# Fitting an antibody to a mixed polar and nonpolar surface

A surface that mixes oily side chains with lysines and threonines poses a chemical problem: a binder must cover the nonpolar parts without leaving polar groups cut off from both water and bonding partners. Here an antibody Fv faces such a site, formed mainly by helix and loop residues of a PBP domain-containing protein from a Chitinophagaceae bacterium.

Target: MKNFLLPILFLLSITVYSQNSELTVIGNKKGVPAQLSTSNLKSIFMGNQPKWSDGSKVIIAMMKFTTDGGKNTCSKLYQKSTTDVTKHWLTVSMKGVIDAPVFFNTAAELQNFVANTAGAIGVFDGTVTASTAKTVLIDGKTSF

Starting Fv: VH: QVQLQESGPGLVKPSQTLSLTCSFSGFSFDDFFAYVGWIRQPSGKGLEWLAYIYMEDFKNYNPSLKSRLTISKDTSKNQVSLKITSVTAADTAVYFCARGIRFTPDYWGQGTLVTVSS VL: DIQMTQSTSSLSASVGDRVTITCRASQRIGRTFAWYQQKPGKAVKLLIYYTSKLASGVPSRFSGSGSGTDYTLTISSLQQEDFATYFCQQAYSFHFTFGQGTKLEIK

This is the structural model for those sequences.
Amino acid sequence: MKNFLLPILFLLSITVYSQNSELTVIGNKKGVPAQLSTSNLKSIFMGNQPKWSDGSKVIIAMMKFTTDGGKNTCSKLYQKSTTDVTKHWLTVSMKGVIDAPVFFNTAAELQNFVANTAGAIGVFDGTVTASTAKTVLIDGKTSF
Amino acid sequence: QVQLQESGPGLVKPSQTLSLTCSFSGFSFDDFFAYVGWIRQPSGKGLEWLAYIYMEDFKNYNPSLKSRLTISKDTSKNQVSLKITSVTAADTAVYFCARGIRFTPDYWGQGTLVTVSS
Amino acid sequence: DIQMTQSTSSLSASVGDRVTITCRASQRIGRTFAWYQQKPGKAVKLLIYYTSKLASGVPSRFSGSGSGTDYTLTISSLQQEDFATYFCQQAYSFHFTFGQGTKLEIK
């Protein structure tokens, strides 16, 4: 009974981390693989891969960091604050070769962009509704 | 159209805190990678970056002045403020605010003169 | 700190001349580099960004180039309105720095 307060604090921490945060990866049919590991996805979204295996350019689509989807992407995919992800992309852009991500206010805008842009890959809260794009499986799952 | 306007005290006594406000219009902090920053120019001298702040609260300070500088934003009022503590005559300058996207400031205010004198 | 040096503080030239203003970085830097024009009583104006791209509304007689440590602004045929002070700026680090300025005087 004396250590029961420690399990309660642990349970509250788990609840906070797991609520409402499932992310979906959408890819254009050209260039983007049907499946990625979590570590490969993170490496791509850090700007470490400029091209797909077919030679098409990797184009990253993200939700703006003022949105829940954008904040969840920073915490779940990057394990960083919105400030630190912003600093990362400014730093990468400052050194020259990789284009910064394209940012969207809504999941619908992000999905439309990905569906119409060869090599585009995006992360957002919600379900894929664009019929001409594909869900990219992450470690075999449709969300993470 | 993008516009920026500096507001400052004109005259400040040594050892006091200088407070500056940049009021802006014609753009929003929801443009990704947009920032507002402060540059100063002492009479007859060059330009010196002081500080700048992005929408995501990523702040950068001139390292030689960092202990004296505080930059902040009020997005509801479209304002960015700078405080400089413990001023001396060396802080006498024209102070500009400027907007940039990513790195280079493409729109500048007209500047406001601040004189530090007893 | 990346220091930017404009070795020429003042330069005189005639209308029609080709003018080159130089800026040297204290270390190798990338392409995030800009040139500004300042005239008395006027707002500072961006001329060139990303080393060589013209800002909106800037006449085509202005051009920029450079890499590594050495960067130049060129005015291909100097005009009366080009009397101004010109500043370079690097943004290769988050501590943005300007050159000291080059004052262009027209004879």

Numbering is sequential along each chain and follows no antibody scheme. All structures and effects described here are computed predictions, plausible but untested by experiment. Each step is compared with the baseline, the best design so far.

## Step 1: heavy-chain p.Phe58Tyr and light-chain p.Tyr92Phe

Heavy-chain Phe58, in CDR-H2, rests against target Thr83, Lys87 and Leu90. Light-chain Tyr92, in CDR-L3, touches target Lys95 and hydrogen-bonds to it through its own backbone. Consider adding a hydroxyl to the first ring and removing one from the second: predicted affinity is lowered, so the baseline stays.

Tyr58 keeps the same neighbours, while Phe92 loses target Lys95 and only grazes Met94. Either change could be responsible.

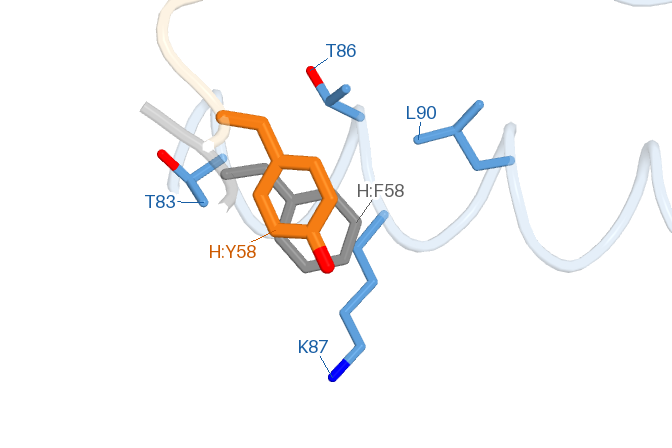
Heavy-chain p.Phe58Tyr, with the old side chain gray, the new one orange, and target Thr83, Thr86, Lys87 and Leu90 blue. Dashes in these pictures mark polar contacts in a single prediction; the text goes by what most predictions agree on, which may be fewer bonds.

## Step 2: heavy-chain p.Phe58Tyr and light-chain p.Phe94Trp

The same tyrosine now accompanies a larger ring at light-chain Phe94, a CDR-L3 residue covering target Lys87, Leu90 and Met94. The expected effect on affinity is detrimental, and neither change is kept.

Both positions retain their partners, and Trp94 also reaches target Thr91, so the contacts do not explain the loss. Touching more of the target need not mean fitting it better.

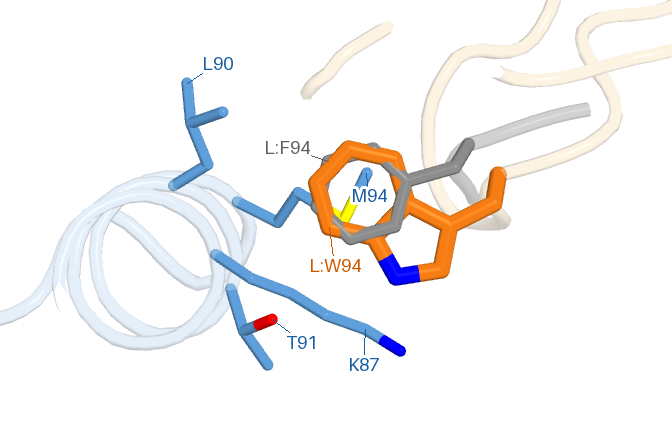
Light-chain p.Phe94Trp beside target Lys87, Leu90, Thr91 and Met94.

## Step 3: heavy-chain p.Phe33Tyr and light-chain p.Phe94Leu

Heavy-chain Phe33, in CDR-H1, sits among target Thr86, Trp89, Leu90, Ala100 and Phe103. It gains a hydroxyl while light-chain Phe94 gives up its ring. The computed verdict is a loss, and both changes are dropped.

Tyr33 hydrogen-bonds to the backbone of target Ala100 and meets Ser93, but leaves Thr86, Trp89 and Phe103. Leu94 holds only target Met94. The new bond may not repay the lost nonpolar packing.

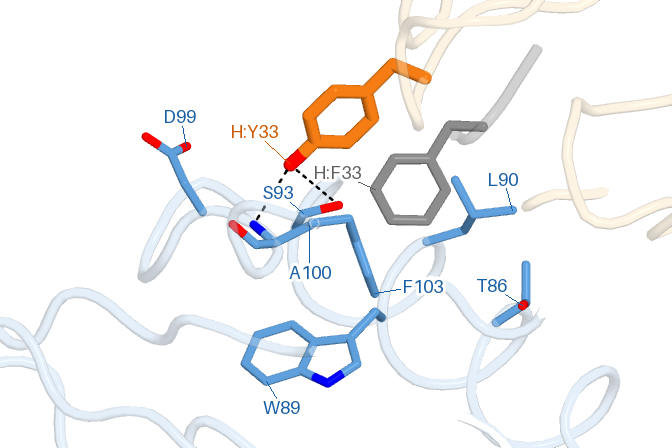
Heavy-chain p.Phe33Tyr among target residues including Trp89, Leu90, Ser93, Ala100 and Phe103.

## Step 4: heavy-chain p.Asp30Ile and p.Glu56Leu

Two heavy-chain acids become hydrophobic. The backbone of Asp30, in CDR-H1, hydrogen-bonds to target Lys64. Glu56, in CDR-H2, lies against target Phe65 and Thr86, bonding to Thr82 and, through its own backbone, Thr83. This variant's predicted affinity sinks far below the baseline, which stands.

Ile30 merely brushes target Lys64, and Leu56 touches target Phe65 and Thr82 without hydrogen bonds. This edge of the site probably needs polar partners, although the two effects cannot be separated.

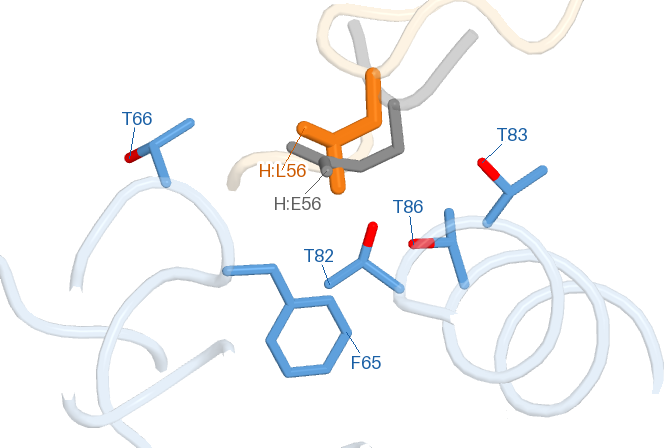
Heavy-chain p.Glu56Leu near target Phe65, Thr66, Thr82, Thr83 and Thr86.

## Step 5: heavy-chain p.Asp30Gly and p.Tyr54Ile

Consider removing the heavy-chain Asp30 side chain beside target Lys64, while isoleucine replaces Tyr54, a CDR-H2 ring lying on target Leu90. Modelled affinity is greatly lowered, and the pair is discarded.

Neither new residue can be placed reliably, so contacts offer no explanation. Glycine might loosen its loop, and branched isoleucine might substitute poorly for a flat ring.

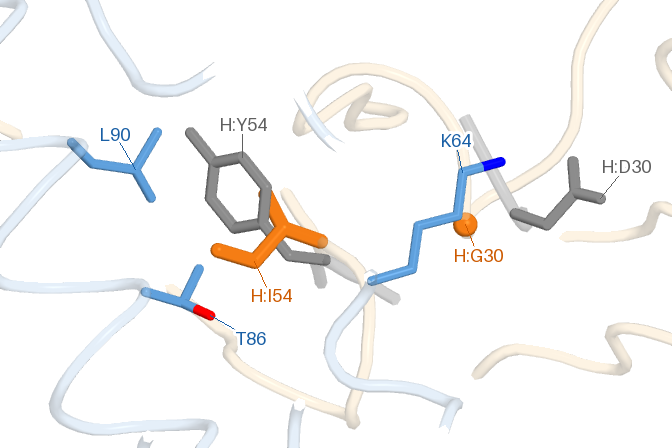
Heavy-chain p.Asp30Gly and p.Tyr54Ile with target Lys64, Thr86 and Leu90.

## Step 6: heavy-chain p.Arg102Asn and light-chain p.Ala91Ser

Heavy-chain Arg102, in CDR-H3, leans on target Leu90, while light-chain Ala91, in CDR-L3, just reaches target Met94. The predicted effect of these changes on affinity is strongly detrimental, leaving the baseline unchanged.

Ser91 remains marginal, Asn102 finds no stable contact, and heavy-chain Phe33 loses target Phe103. Asparagine may be too short to replace arginine's hydrocarbon stem, though the serine could share the blame.

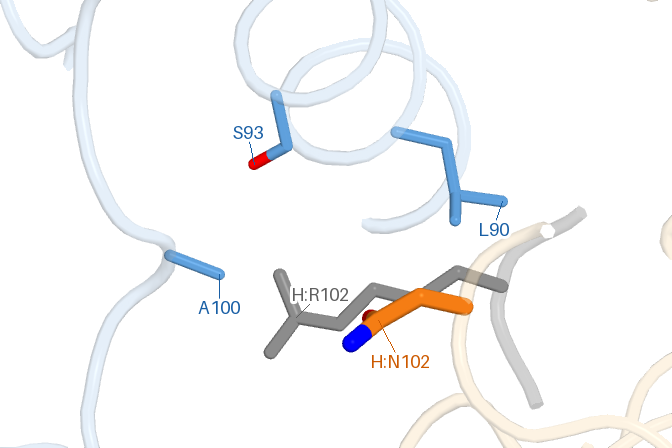
Heavy-chain p.Arg102Asn with target Leu90, Ser93 and Ala100.

## Step 7: heavy-chain p.Phe58Trp

This single change enlarges the ring that lies over target Thr83, Lys87 and Leu90. The verdict on predicted affinity is a loss, so phenylalanine stays.

Trp58 touches the same residues. Elsewhere, heavy-chain Asp30 gains a salt bridge to target Lys64, but heavy-chain Glu56 leaves target Thr86 and light-chain Tyr92 loses its bond to target Lys95. The extra bulk may disturb neighbouring contacts without finding new partners of its own.

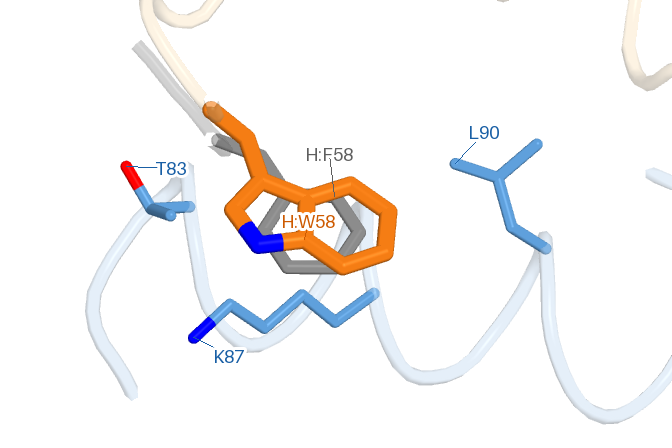
Heavy-chain p.Phe58Trp beside target Thr83, Lys87 and Leu90.

## Step 8: heavy-chain p.Phe32Pro

Heavy-chain Phe32, in CDR-H1, meets the rings of target Phe65 and Phe103. The proline variant's affinity is predicted to rise above the baseline, and it becomes the new baseline.

Pro32 keeps both aromatic partners despite its smaller size. Heavy-chain Asp30 trades its backbone bond to target Lys64 for packing and a salt bridge, and heavy-chain Phe33 adds target Pro101. Proline restricts backbone rotation, so it plausibly holds the loop in a shape that suits the site.

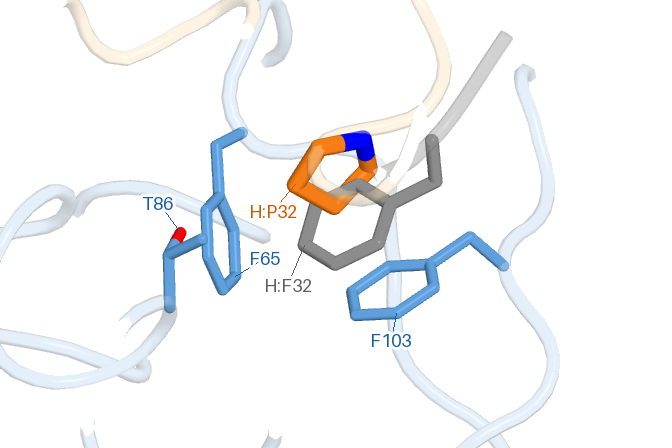
Heavy-chain p.Phe32Pro near target Phe65, Thr86 and Phe103.

## Step 9: heavy-chain p.Met55Ala and p.Arg102Lys

In this baseline, heavy-chain Met55 in CDR-H2 only skims target Thr66, and heavy-chain Arg102 still rests on target Leu90. Consider trimming the first and giving the second a different positive group: expected affinity is raised, and both changes carry forward.

Ala55 has no lasting contact, while Lys102 keeps target Leu90, consistent with a need for a long stem. Some contacts disappear, including the bond from light-chain Tyr92 to target Lys95. The contacts do not explain the gain, and neither change can be credited alone.

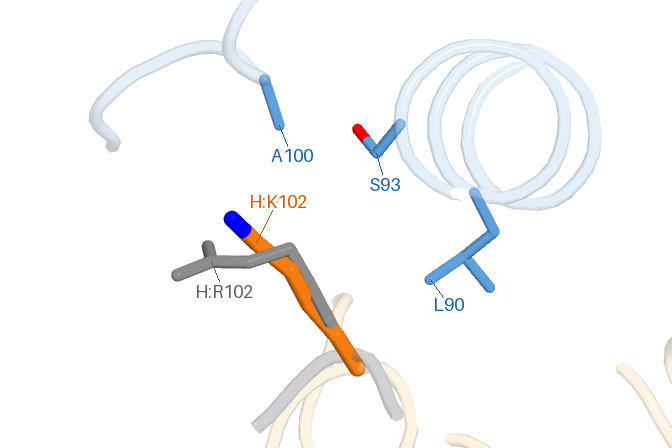
Heavy-chain p.Arg102Lys with target Leu90, Ser93 and Ala100.

## Step 10: light-chain p.Thr32Asn

Light-chain Thr32, in CDR-L1, lies against target Met94. Essentially no effect on affinity is expected from asparagine here, so the baseline keeps threonine.

Asn32 replaces that packing with a hydrogen bond to the backbone of target Met94. An amide must give up water to form such a bond, which may make this an even trade.

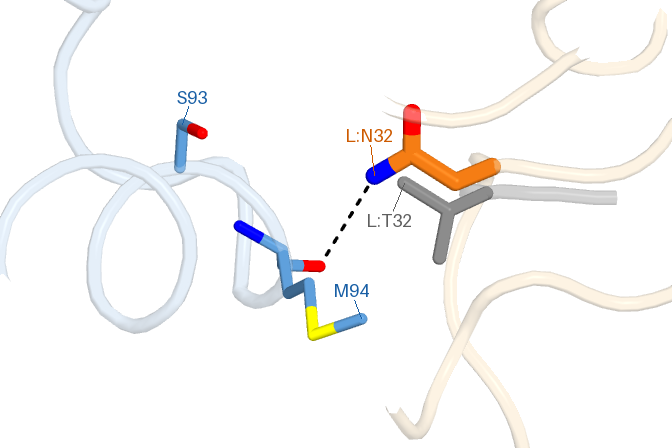
Light-chain p.Thr32Asn beside target Ser93 and Met94.

## Step 11: heavy-chain p.Phe33Leu and p.Thr104Tyr

Heavy-chain Phe33 now touches target Thr86, Trp89, Leu90, Ala100, Pro101 and Phe103, whereas Thr104 in CDR-H3 has no consistent partner on the target. The computed verdict on changing both is a gain, and both join the baseline.

Leu33 keeps only target Leu90, Ala100 and Phe103, and Tyr104 still makes no stable contact. Leucine might fit the nonpolar patch more comfortably, or tyrosine might support its own loop. The contacts cannot decide between these ideas.

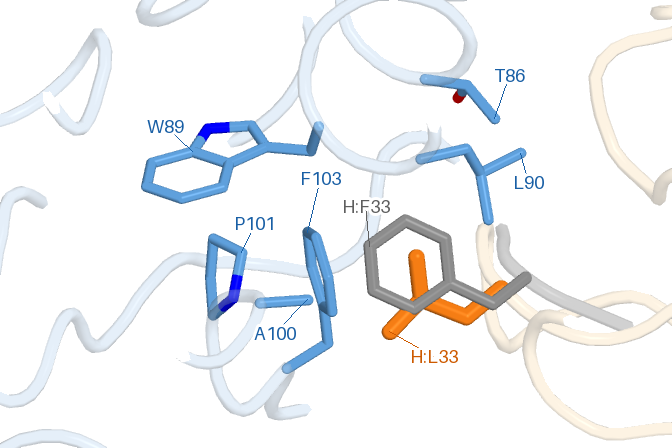
Heavy-chain p.Phe33Leu among target Thr86, Trp89, Leu90, Ala100, Pro101 and Phe103.

## Step 12: light-chain p.Ser93Leu

Light-chain Ser93, in CDR-L3, makes glancing contact with target Met94. The leucine variant's predicted affinity falls below the baseline, so serine remains.

Leu93 engages that methionine no better, and heavy-chain Leu33 loses target Ala100. The added bulk may shift the fit without burying useful surface.

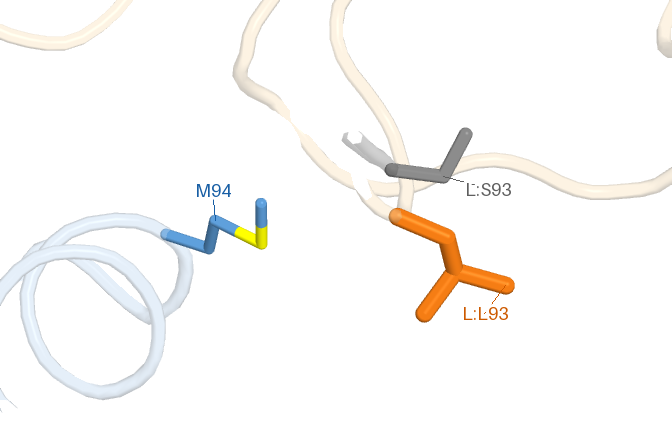
Light-chain p.Ser93Leu near target Met94.

## Step 13: heavy-chain p.Asp57Thr and light-chain p.Tyr92Ser

Heavy-chain Asp57, in CDR-H2, grazes target Thr83, and light-chain Tyr92 now only brushes target Met94. Consider removing the charge of one and the ring of the other: modelled affinity is neither clearly raised nor lowered, and the baseline is retained.

Thr57 has no settled contact, and Ser92 stays marginal. Both positions probably contribute little in this baseline.

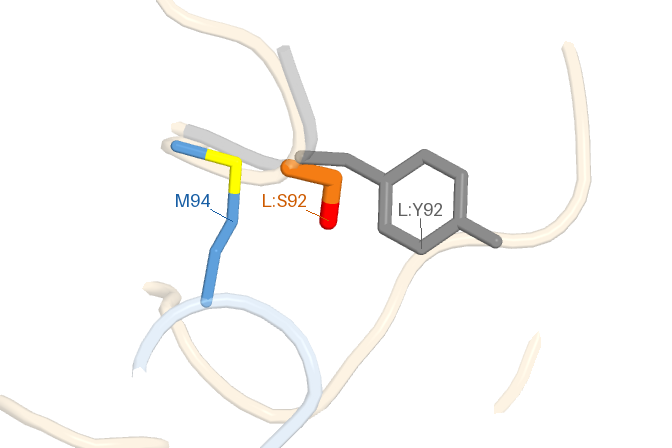
Light-chain p.Tyr92Ser near target Met94.

## Step 14: heavy-chain p.Phe58Asp and light-chain p.Phe94Trp

Heavy-chain Phe58 covers target Lys87 and Leu90, while light-chain Phe94 covers target Leu90 and Met94. The expected effect on affinity of an acid at the first and a larger ring at the second is detrimental, and neither is adopted.

Asp58 forms a salt bridge with target Lys87 but leaves Leu90, while Trp94 adds target Lys87 and Thr91. The charge pair may be poor compensation for lost packing, though Trp94 also features in the loss at step 2.

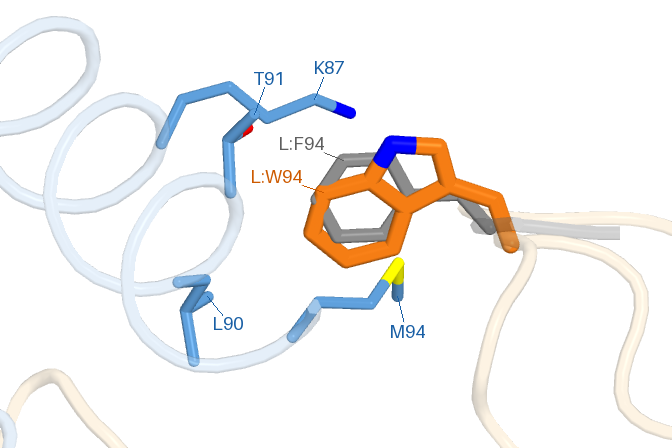
Light-chain p.Phe94Trp with target Lys87, Leu90, Thr91 and Met94.

## The resulting design

The best design is the baseline from step 11, carrying heavy-chain p.Phe32Pro, p.Phe33Leu, p.Met55Ala, p.Arg102Lys and p.Thr104Tyr with an unchanged light chain. It is predicted to bind far better than the starting Fv, and its interface is modelled with confidence.

Final Fv: VH: QVQLQESGPGLVKPSQTLSLTCSFSGFSFDDPLAYVGWIRQPSGKGLEWLAYIYAEDFKNYNPSLKSRLTISKDTSKNQVSLKITSVTAADTAVYFCARGIKFYPDYWGQGTLVTVSS VL: DIQMTQSTSSLSASVGDRVTITCRASQRIGRTFAWYQQKPGKAVKLLIYYTSKLASGVPSRFSGSGSGTDYTLTISSLQQEDFATYFCQQAYSFHFTFGQGTKLEIK

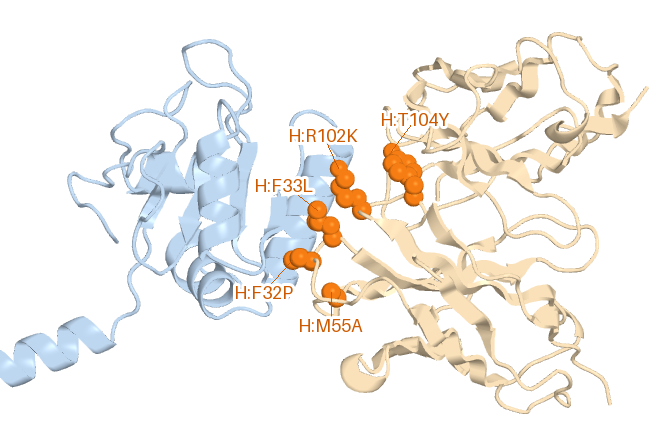
The whole final complex, with the target pale blue, the binder pale orange and the side chains that differ from the start as orange spheres.

## What this target wants from a binder

The predictions favor nonpolar cover over target Leu90 and Met94. Heavy-chain Leu33, Tyr54, Phe58 and Lys102 surround the leucine, while heavy-chain Phe103 and light-chain Phe94 span both residues. Phenylalanine is the safest choice at heavy-chain 58 and light-chain 94, since every variant replacing either fares worse, though mostly in paired changes. Heavy-chain 33 appears to suit a nonpolar side chain, and heavy-chain 102 a long, positively charged one.

Beside target Phe65 and Phe103, they favor proline at heavy-chain 32, the only gain traced to a single change. At the polar edge, they favor keeping heavy-chain Asp30 for target Lys64, and heavy-chain Glu56 for target Thr82 and Thr83.

They argue against making those two acids hydrophobic, adding bulk at heavy-chain 58 or light-chain 93 and 94, and giving up central nonpolar packing for a new hydrogen bond or salt bridge.